Tuning a nanobody against a Caldimicrobium Rieske protein

A lysine, long and positively charged, sits on a loop of the Rieske domain-containing protein from Caldimicrobium, close to a threonine, a glutamine and a leucine. This patch is part of the site for a nanobody design. All structures and effects here come from computation, not experiment.

Target sequence, possibly a single domain: MKRRDFLKFLGFFSIGFFGFLGLQNLAYLSRPAPKKIFLSKSDLEKIKTLYLGEDFILVKKEIGYLSFSRRCPHLGCKLNFDPERELIVCPCHQSKFTLQGKFLEGPAKKDLRKIPSKLKDEGLEVELT

Starting nanobody: QVQLVESGGGLVQSGDSLRLSCTASGRSSKILVMGWYRQAPGKRRELVADITINGGTNYADSVKGRFTISRDNTKDTVYLQMNSLKPEDTAVYYCNAEWARSPDEYWGKGTQVTVSS

Computed backbone of the complex, before any changes:
Amino acid sequence: MKRRDFLKFLGFFSIGFFGFLGLQNLAYLSRPAPKKIFLSKSDLEKIKTLYLGEDFILVKKEIGYLSFSRRCPHLGCKLNFDPERELIVCPCHQSKFTLQGKFLEGPAKKDLRKIPSKLKDEGLEVELT
Amino acid sequence: QVQLVESGGGLVQSGDSLRLSCTASGRSSKILVMGWYRQAPGKRRELVADITINGGTNYADSVKGRFTISRDNTKDTVYLQMNSLKPEDTAVYYCNAEWARSPDEYWGKGTQVTVSS
């Protein structure tokens, strides 16, 4: 290997290494913060059984609330609500879930993913992760 | 009011069998899911097994092949047949039921299972 070719090799390797470190730093700094959705007390008072958010489902309990991902654990389809049966249903492959997020039937074979929520004096905070 | 009444717990030796039962009452809607959870001292309550109204079953890995869950929908009763019991199975076993049209969880008071070596 000629000295010039070796120096060119080291230069390319060094550029790739520092470029990789730069991309890692940019990826770290650009990672999305946890998305927080807030529902005021007046919003919560409108909920009788269940609320379908863009990316979450909120179920009203006797005491407190349950929050779930609105994405079906099978293939990520948006879940809907069957008001006649009061079941959470996936329109893509007809998986069904109870109001507690338990898998009942269909190809999903997994419970709904629970999402953190915190009841505050001014309302409910849901943390989409 | 909702009642979940467990029975069948006790003190047994390693390798023995026990059968737990739990009868649910107090609501007119169907019971969509019935199950058993257990809690050992100093540990979190964990799922042991559950069974849906349609007969679908789910088991914890630690009990697969040794425990069998079943239900009688005419009596609203769930059973847990526990074979080849080990000291690690020692816990309070809680019955759980999920009623249709209710987002709330309902729990029994629990029954103690103790497995001595």

Numbering is sequential along each chain, not by an antibody scheme. Every change is in the nanobody, and each mutant is built from and compared with the reference, the best design so far.

Problem: In CDR1 and CDR2, Leu32 rests against target Thr98 and Thr52 against target Leu104. What do Leu32 to Arg and Thr52 to Ala do?

Solution: The pair is predicted to be severely damaging, and no reliable complex emerges. Adding charge at one uncharged contact while trimming another may spoil the fit, though either change could be responsible.

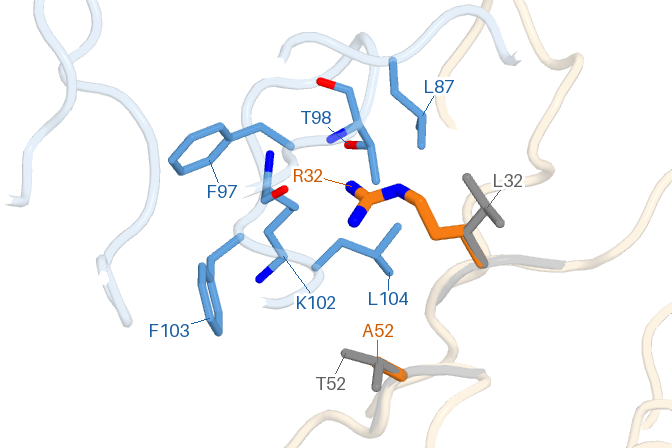
Leu32 to Arg and Thr52 to Ala, overlaid on the earlier pose near target Thr98 and Leu104, with old side chains gray, new ones orange and target residues blue. Throughout, dashed lines are the polar contacts of just the one model drawn; some don't hold up in repeat predictions, and the text doesn't count them.

Problem: In CDR3, Glu98 hydrogen-bonds to target Thr98 and lies against target Gln100 and Lys102, while Pro103 meets target Val59, Lys61 and Leu99. How do Glu98 to Leu and Pro103 to Trp fare?

Solution: They are computed to be highly unfavorable, leaving the pose uncertain. Leucine's side chain cannot hydrogen-bond, and tryptophan may be too large for proline's place.

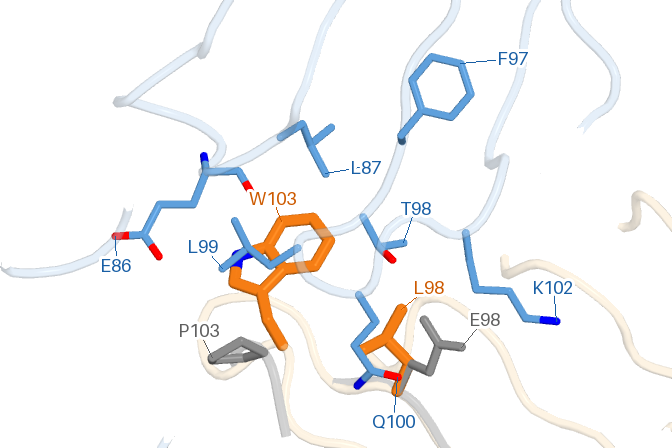
Glu98 to Leu and Pro103 to Trp, overlaid on the earlier pose near target Thr98, Leu99, Gln100 and Lys102.

Problem: What about Glu98 to Asp, which shortens the acid touching target Thr98, Gln100 and Lys102?

Solution: It is predicted to be tolerated, without gain, so the reference stands. Aspartate keeps only the contact with target Gln100, suggesting that glutamate's longer reach adds little.

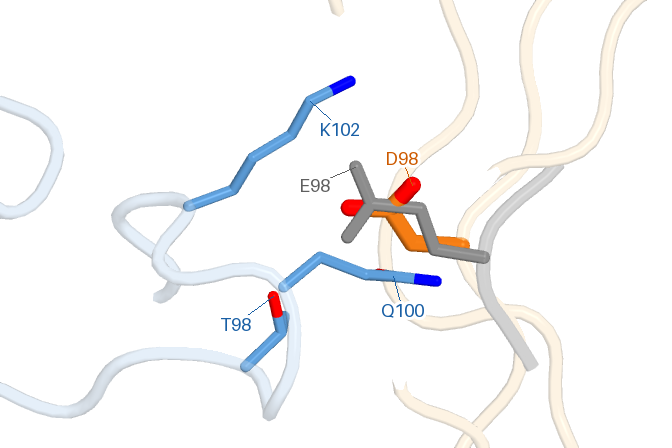
Glu98 to Asp, with target Thr98, Gln100 and Lys102.

Problem: In CDR3, Ala100 has no lasting target contact and Glu105 grazes target Gln100. What follows from Ala100 to Leu and Glu105 to Asp?

Solution: Predicted affinity falls. Leucine brushes target Arg85 and aspartate settles against target Gln100, but Pro103 leaves target Val59 and Asp104 loses its backbone hydrogen bond to target Gln100. The loop seems to shift at its neighbors' expense.

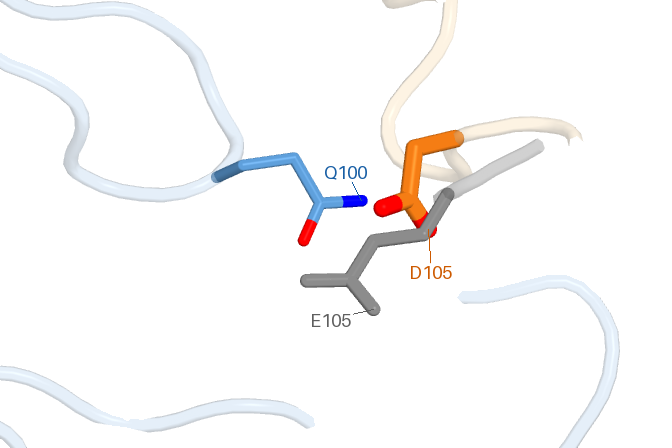
Glu105 to Asp, with target Gln100.

Problem: Arg101 in CDR3 forms a salt bridge with target Glu86 and a hydrogen bond to the backbone of target Glu84. What happens with Arg101 to Lys plus Pro103 to Met, beside target Val59, Lys61 and Leu99?

Solution: This mutant is computed to be unfavorable. Lysine keeps the hydrogen bond and touches target Arg85 but loses the salt bridge. Methionine trades target Val59 and Lys61 for target Thr49, and the backbone bond to target Gln100 passes to it from Asp104. Losing proline's rigidity may let the loop slip, but neither change is tested alone.

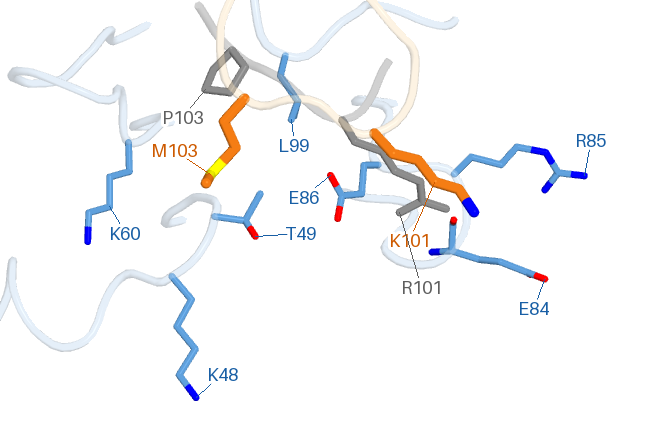
Arg101 to Lys and Pro103 to Met, with target Thr49, Glu84, Arg85, Glu86 and Leu99.

Problem: Asn54 in CDR2 hydrogen-bonds to target Glu105. What does Asn54 to Asp do?

Solution: The change is predicted to be damaging. A hydrogen-bond donor becomes a negative charge beside a target acid, so repulsion is the likely cause.

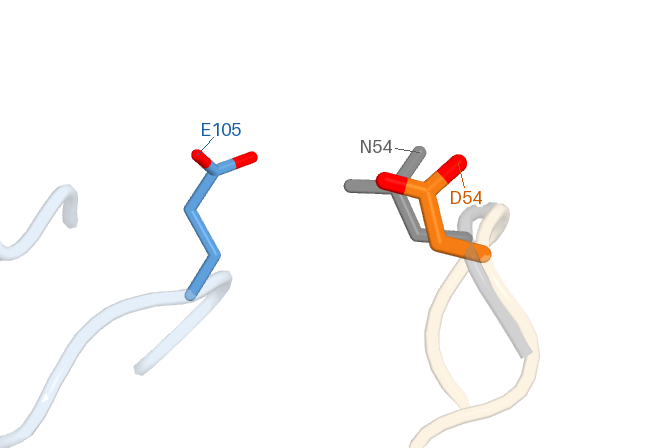
Asn54 to Asp, with target Glu105.

Problem: How does Arg101 to Pro fare, at the position that engages target Glu84 and Glu86?

Solution: Predicted affinity falls sharply, and the nanobody cannot be placed reliably. Proline removes the positive charge facing these acids and may force an awkward bend in the loop.

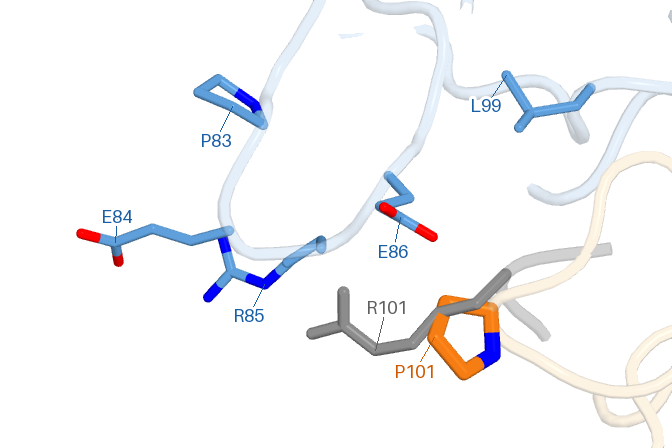
Arg101 to Pro, with target Glu84, Arg85 and Glu86.

Problem: Leu32 leans on target Thr98, and Pro103 on target Val59, Lys61 and Leu99. What comes of Leu32 to Val and Pro103 to Ser?

Solution: Together they are computed to be very unfavorable, with no trustworthy pose. Both remove nonpolar surface and serine loosens the backbone, so poorer packing is plausible.

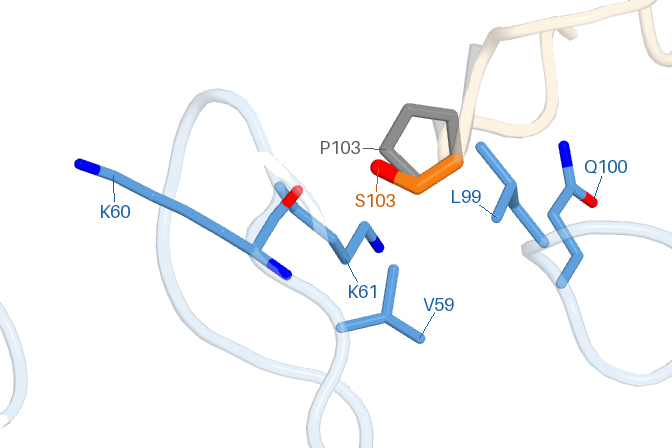
Pro103 to Ser, overlaid on the earlier pose near target Val59, Lys61 and Leu99.

Problem: Asp104 in CDR3 bonds to the backbone of target Glu62, despite their like charges, and through its own backbone to target Gln100. What about Asp104 to Glu, with Glu98 to Ser beside target Thr98, Gln100 and Lys102?

Solution: The pair is predicted to be advantageous and becomes the reference. Glu104 keeps those bonds and also reaches target Lys61, while Ser98 only skims target Gln100 and Lys102. Ser102 gains a backbone bond to target Gln100 and Glu105 a salt bridge with target Lys114, although Asp50 now lies near the like-charged target Asp111. The two changes may together seat CDR3 better.

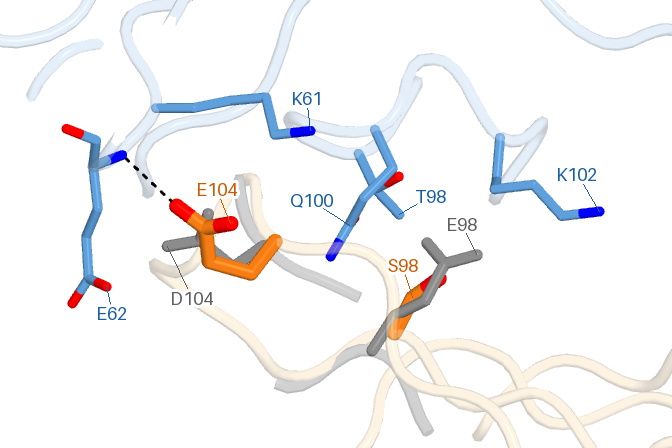
Asp104 to Glu and Glu98 to Ser, with target Lys61, Glu62, Gln100 and Lys102.

Problem: What does Pro103 to Arg do on its own, against target Val59, Lys61 and Leu99?

Solution: It is predicted to be strongly damaging. Arginine bonds to the backbones of target Lys48 and Lys60 and touches target Thr49, Val59 and Leu99, but Val33 in CDR1 loses hold of target Lys102. As with the other replacements here, the missing ring may matter, and positive charge probably sits poorly among lysines.

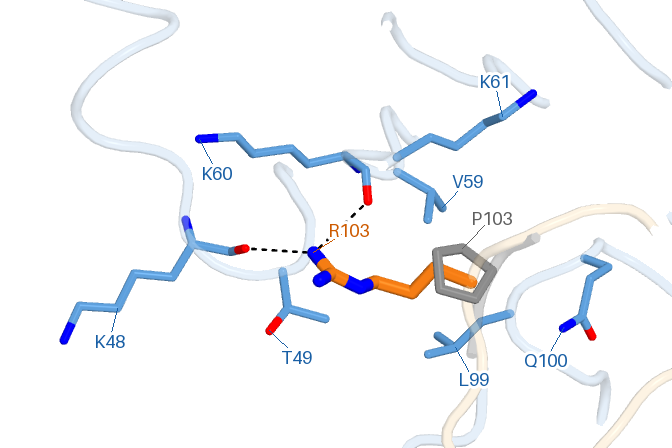
Pro103 to Arg, with target Lys48, Thr49, Val59, Lys60 and Leu99.

Problem: Asp50 in CDR2 forms a salt bridge with target Lys102 near target Asp111, and Glu104 engages target Lys61, Glu62 and Gln100. What results from Asp50 to Ala and Glu104 to Tyr?

Solution: Predicted affinity drops steeply, and no dependable complex forms. Both changes remove an acid next to a target lysine, which likely outweighs any relief from nearby like charges. Their separate costs are unknown.

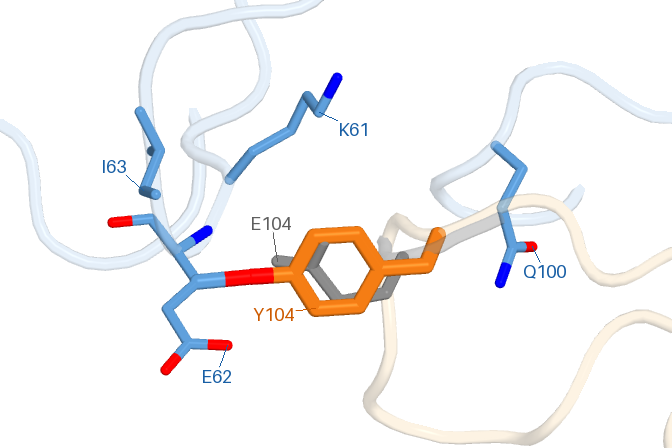
Glu104 to Tyr, with target Lys61, Glu62 and Gln100.

Problem: In the reference, Leu32 touches target Thr98 and Leu104, and Ser98 lightly meets target Gln100 and Lys102. How do Leu32 to Phe and Ser98 to Asn compare?

Solution: The mutant is computed to be unfavorable. Phenylalanine keeps leucine's partners and adds target Leu87, while asparagine rests on target Gln100. These contacts do not explain the decline.

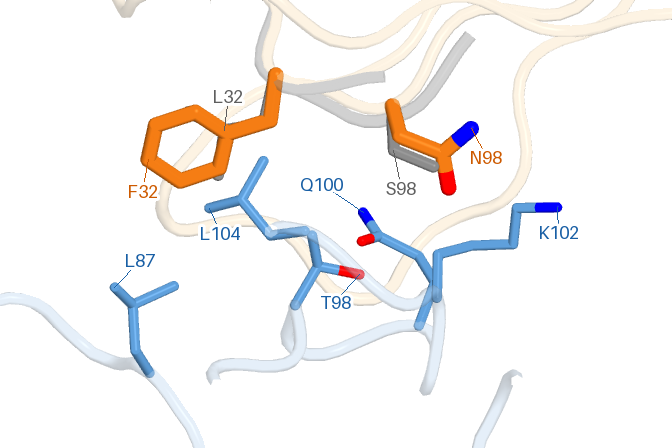
Leu32 to Phe and Ser98 to Asn, with target Leu87, Thr98, Gln100 and Leu104.

Problem: Ser98 skims target Gln100 and Lys102, and Ser102 in CDR3 bonds to target Gln100 through its backbone. What do Ser98 to Ile and Ser102 to Phe bring?

Solution: Predicted affinity falls. Isoleucine lies against target Thr98, Gln100 and Lys102, phenylalanine keeps the backbone bond, and Pro103 gains one to target Gln100. However, Glu104 parts from target Lys61 and Glu105 from target Lys114, so the added bulk may displace the loop's acidic end.

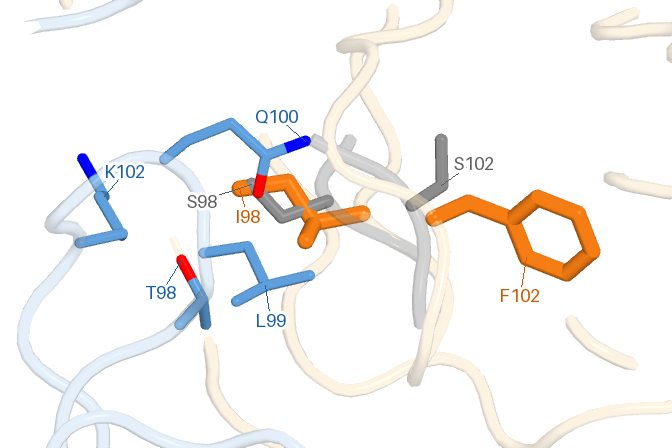
Ser98 to Ile and Ser102 to Phe, with target Thr98, Gln100 and Lys102.

Problem: Ser29 in CDR1 makes no consistent target contact, while Arg101 engages target Glu84 and Glu86. What happens with Ser29 to Gly and Arg101 to Lys?

Solution: Predicted affinity rises, and both changes enter the reference. Lysine lies along target Arg85 and Glu86 without arginine's salt bridge or hydrogen bond, glycine stays clear of the target, and Trp99 gains a backbone bond to target Gln100. The contacts leave the gain largely unexplained. Lysine can evidently work here, hinting that methionine at 103 hurt the earlier Lys101 mutant.

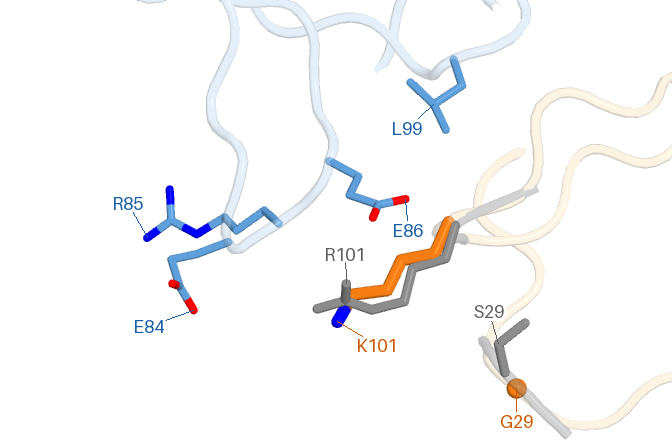
Arg101 to Lys and Ser29 to Gly, with target Glu84, Arg85 and Glu86.

Problem: Ser98 now rests on target Gln100. What does Ser98 to Asp do?

Solution: It is computed to be about neutral and is not kept. Aspartate adds hydrogen bonds to target Thr98 and Gln100 and a salt bridge with target Lys102. The backbone bond to target Gln100 moves from Trp99 to Glu104, and Glu105 loses target Lys114. Gains and losses appear to cancel.

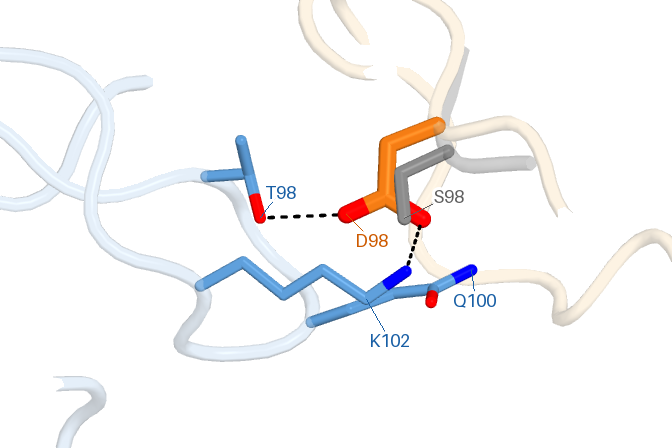
Ser98 to Asp, with target Thr98, Gln100 and Lys102.

Problem: Asn96, at the base of CDR3, just reaches target Lys102. How does Asn96 to Tyr fare?

Solution: The change is computed to be favorable and joins the reference. Tyrosine packs against target Lys102, Ser98 now hydrogen-bonds to target Thr98 and Gln100, and Glu104 takes over Trp99's backbone bond to target Gln100. An aromatic ring probably suits the lysine's long hydrocarbon stem.

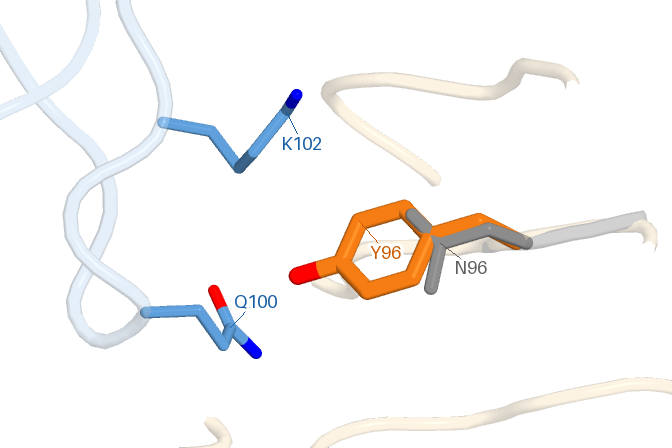
Asn96 to Tyr, with target Gln100 and Lys102.

This mutant is the best overall, with a confidently modelled interface and much higher predicted affinity than the start. It carries Ser29 to Gly, Asn96 to Tyr, Glu98 to Ser, Arg101 to Lys and Asp104 to Glu.

Final nanobody: QVQLVESGGGLVQSGDSLRLSCTASGRSGKILVMGWYRQAPGKRRELVADITINGGTNYADSVKGRFTISRDNTKDTVYLQMNSLKPEDTAVYYCYASWAKSPEEYWGKGTQVTVSS

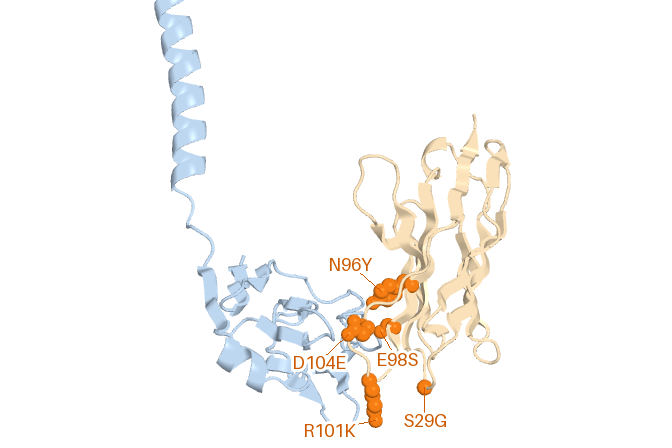
The final complex, with the target pale blue, the nanobody pale orange and side chains that differ from the start as orange spheres.

The predictions favor surrounding target Lys102 with an acid at nanobody position 50, an aromatic ring at 96, packing from Val33 and a hydrogen bond from framework Tyr37. Leu32 and Thr52 cover target Leu104, and serine or aspartate at 98 suits target Thr98 and Gln100. Further along CDR3, they favor a long basic side chain at 101 near target Glu86, proline at 103 against target Leu99, and glutamates at 104 and 105 toward target Lys61 and Lys114, with the loop's backbone bonded to target Gln100.

They disfavor an acid at 54, proline at 101 and replacing Pro103. Bulky hydrophobic residues at 98, 100 or 102 and substitutes for Leu32 also look unpromising, though these appear only in paired changes. Extra contacts alone are no guide, since a local gain can cost the loop its hold elsewhere.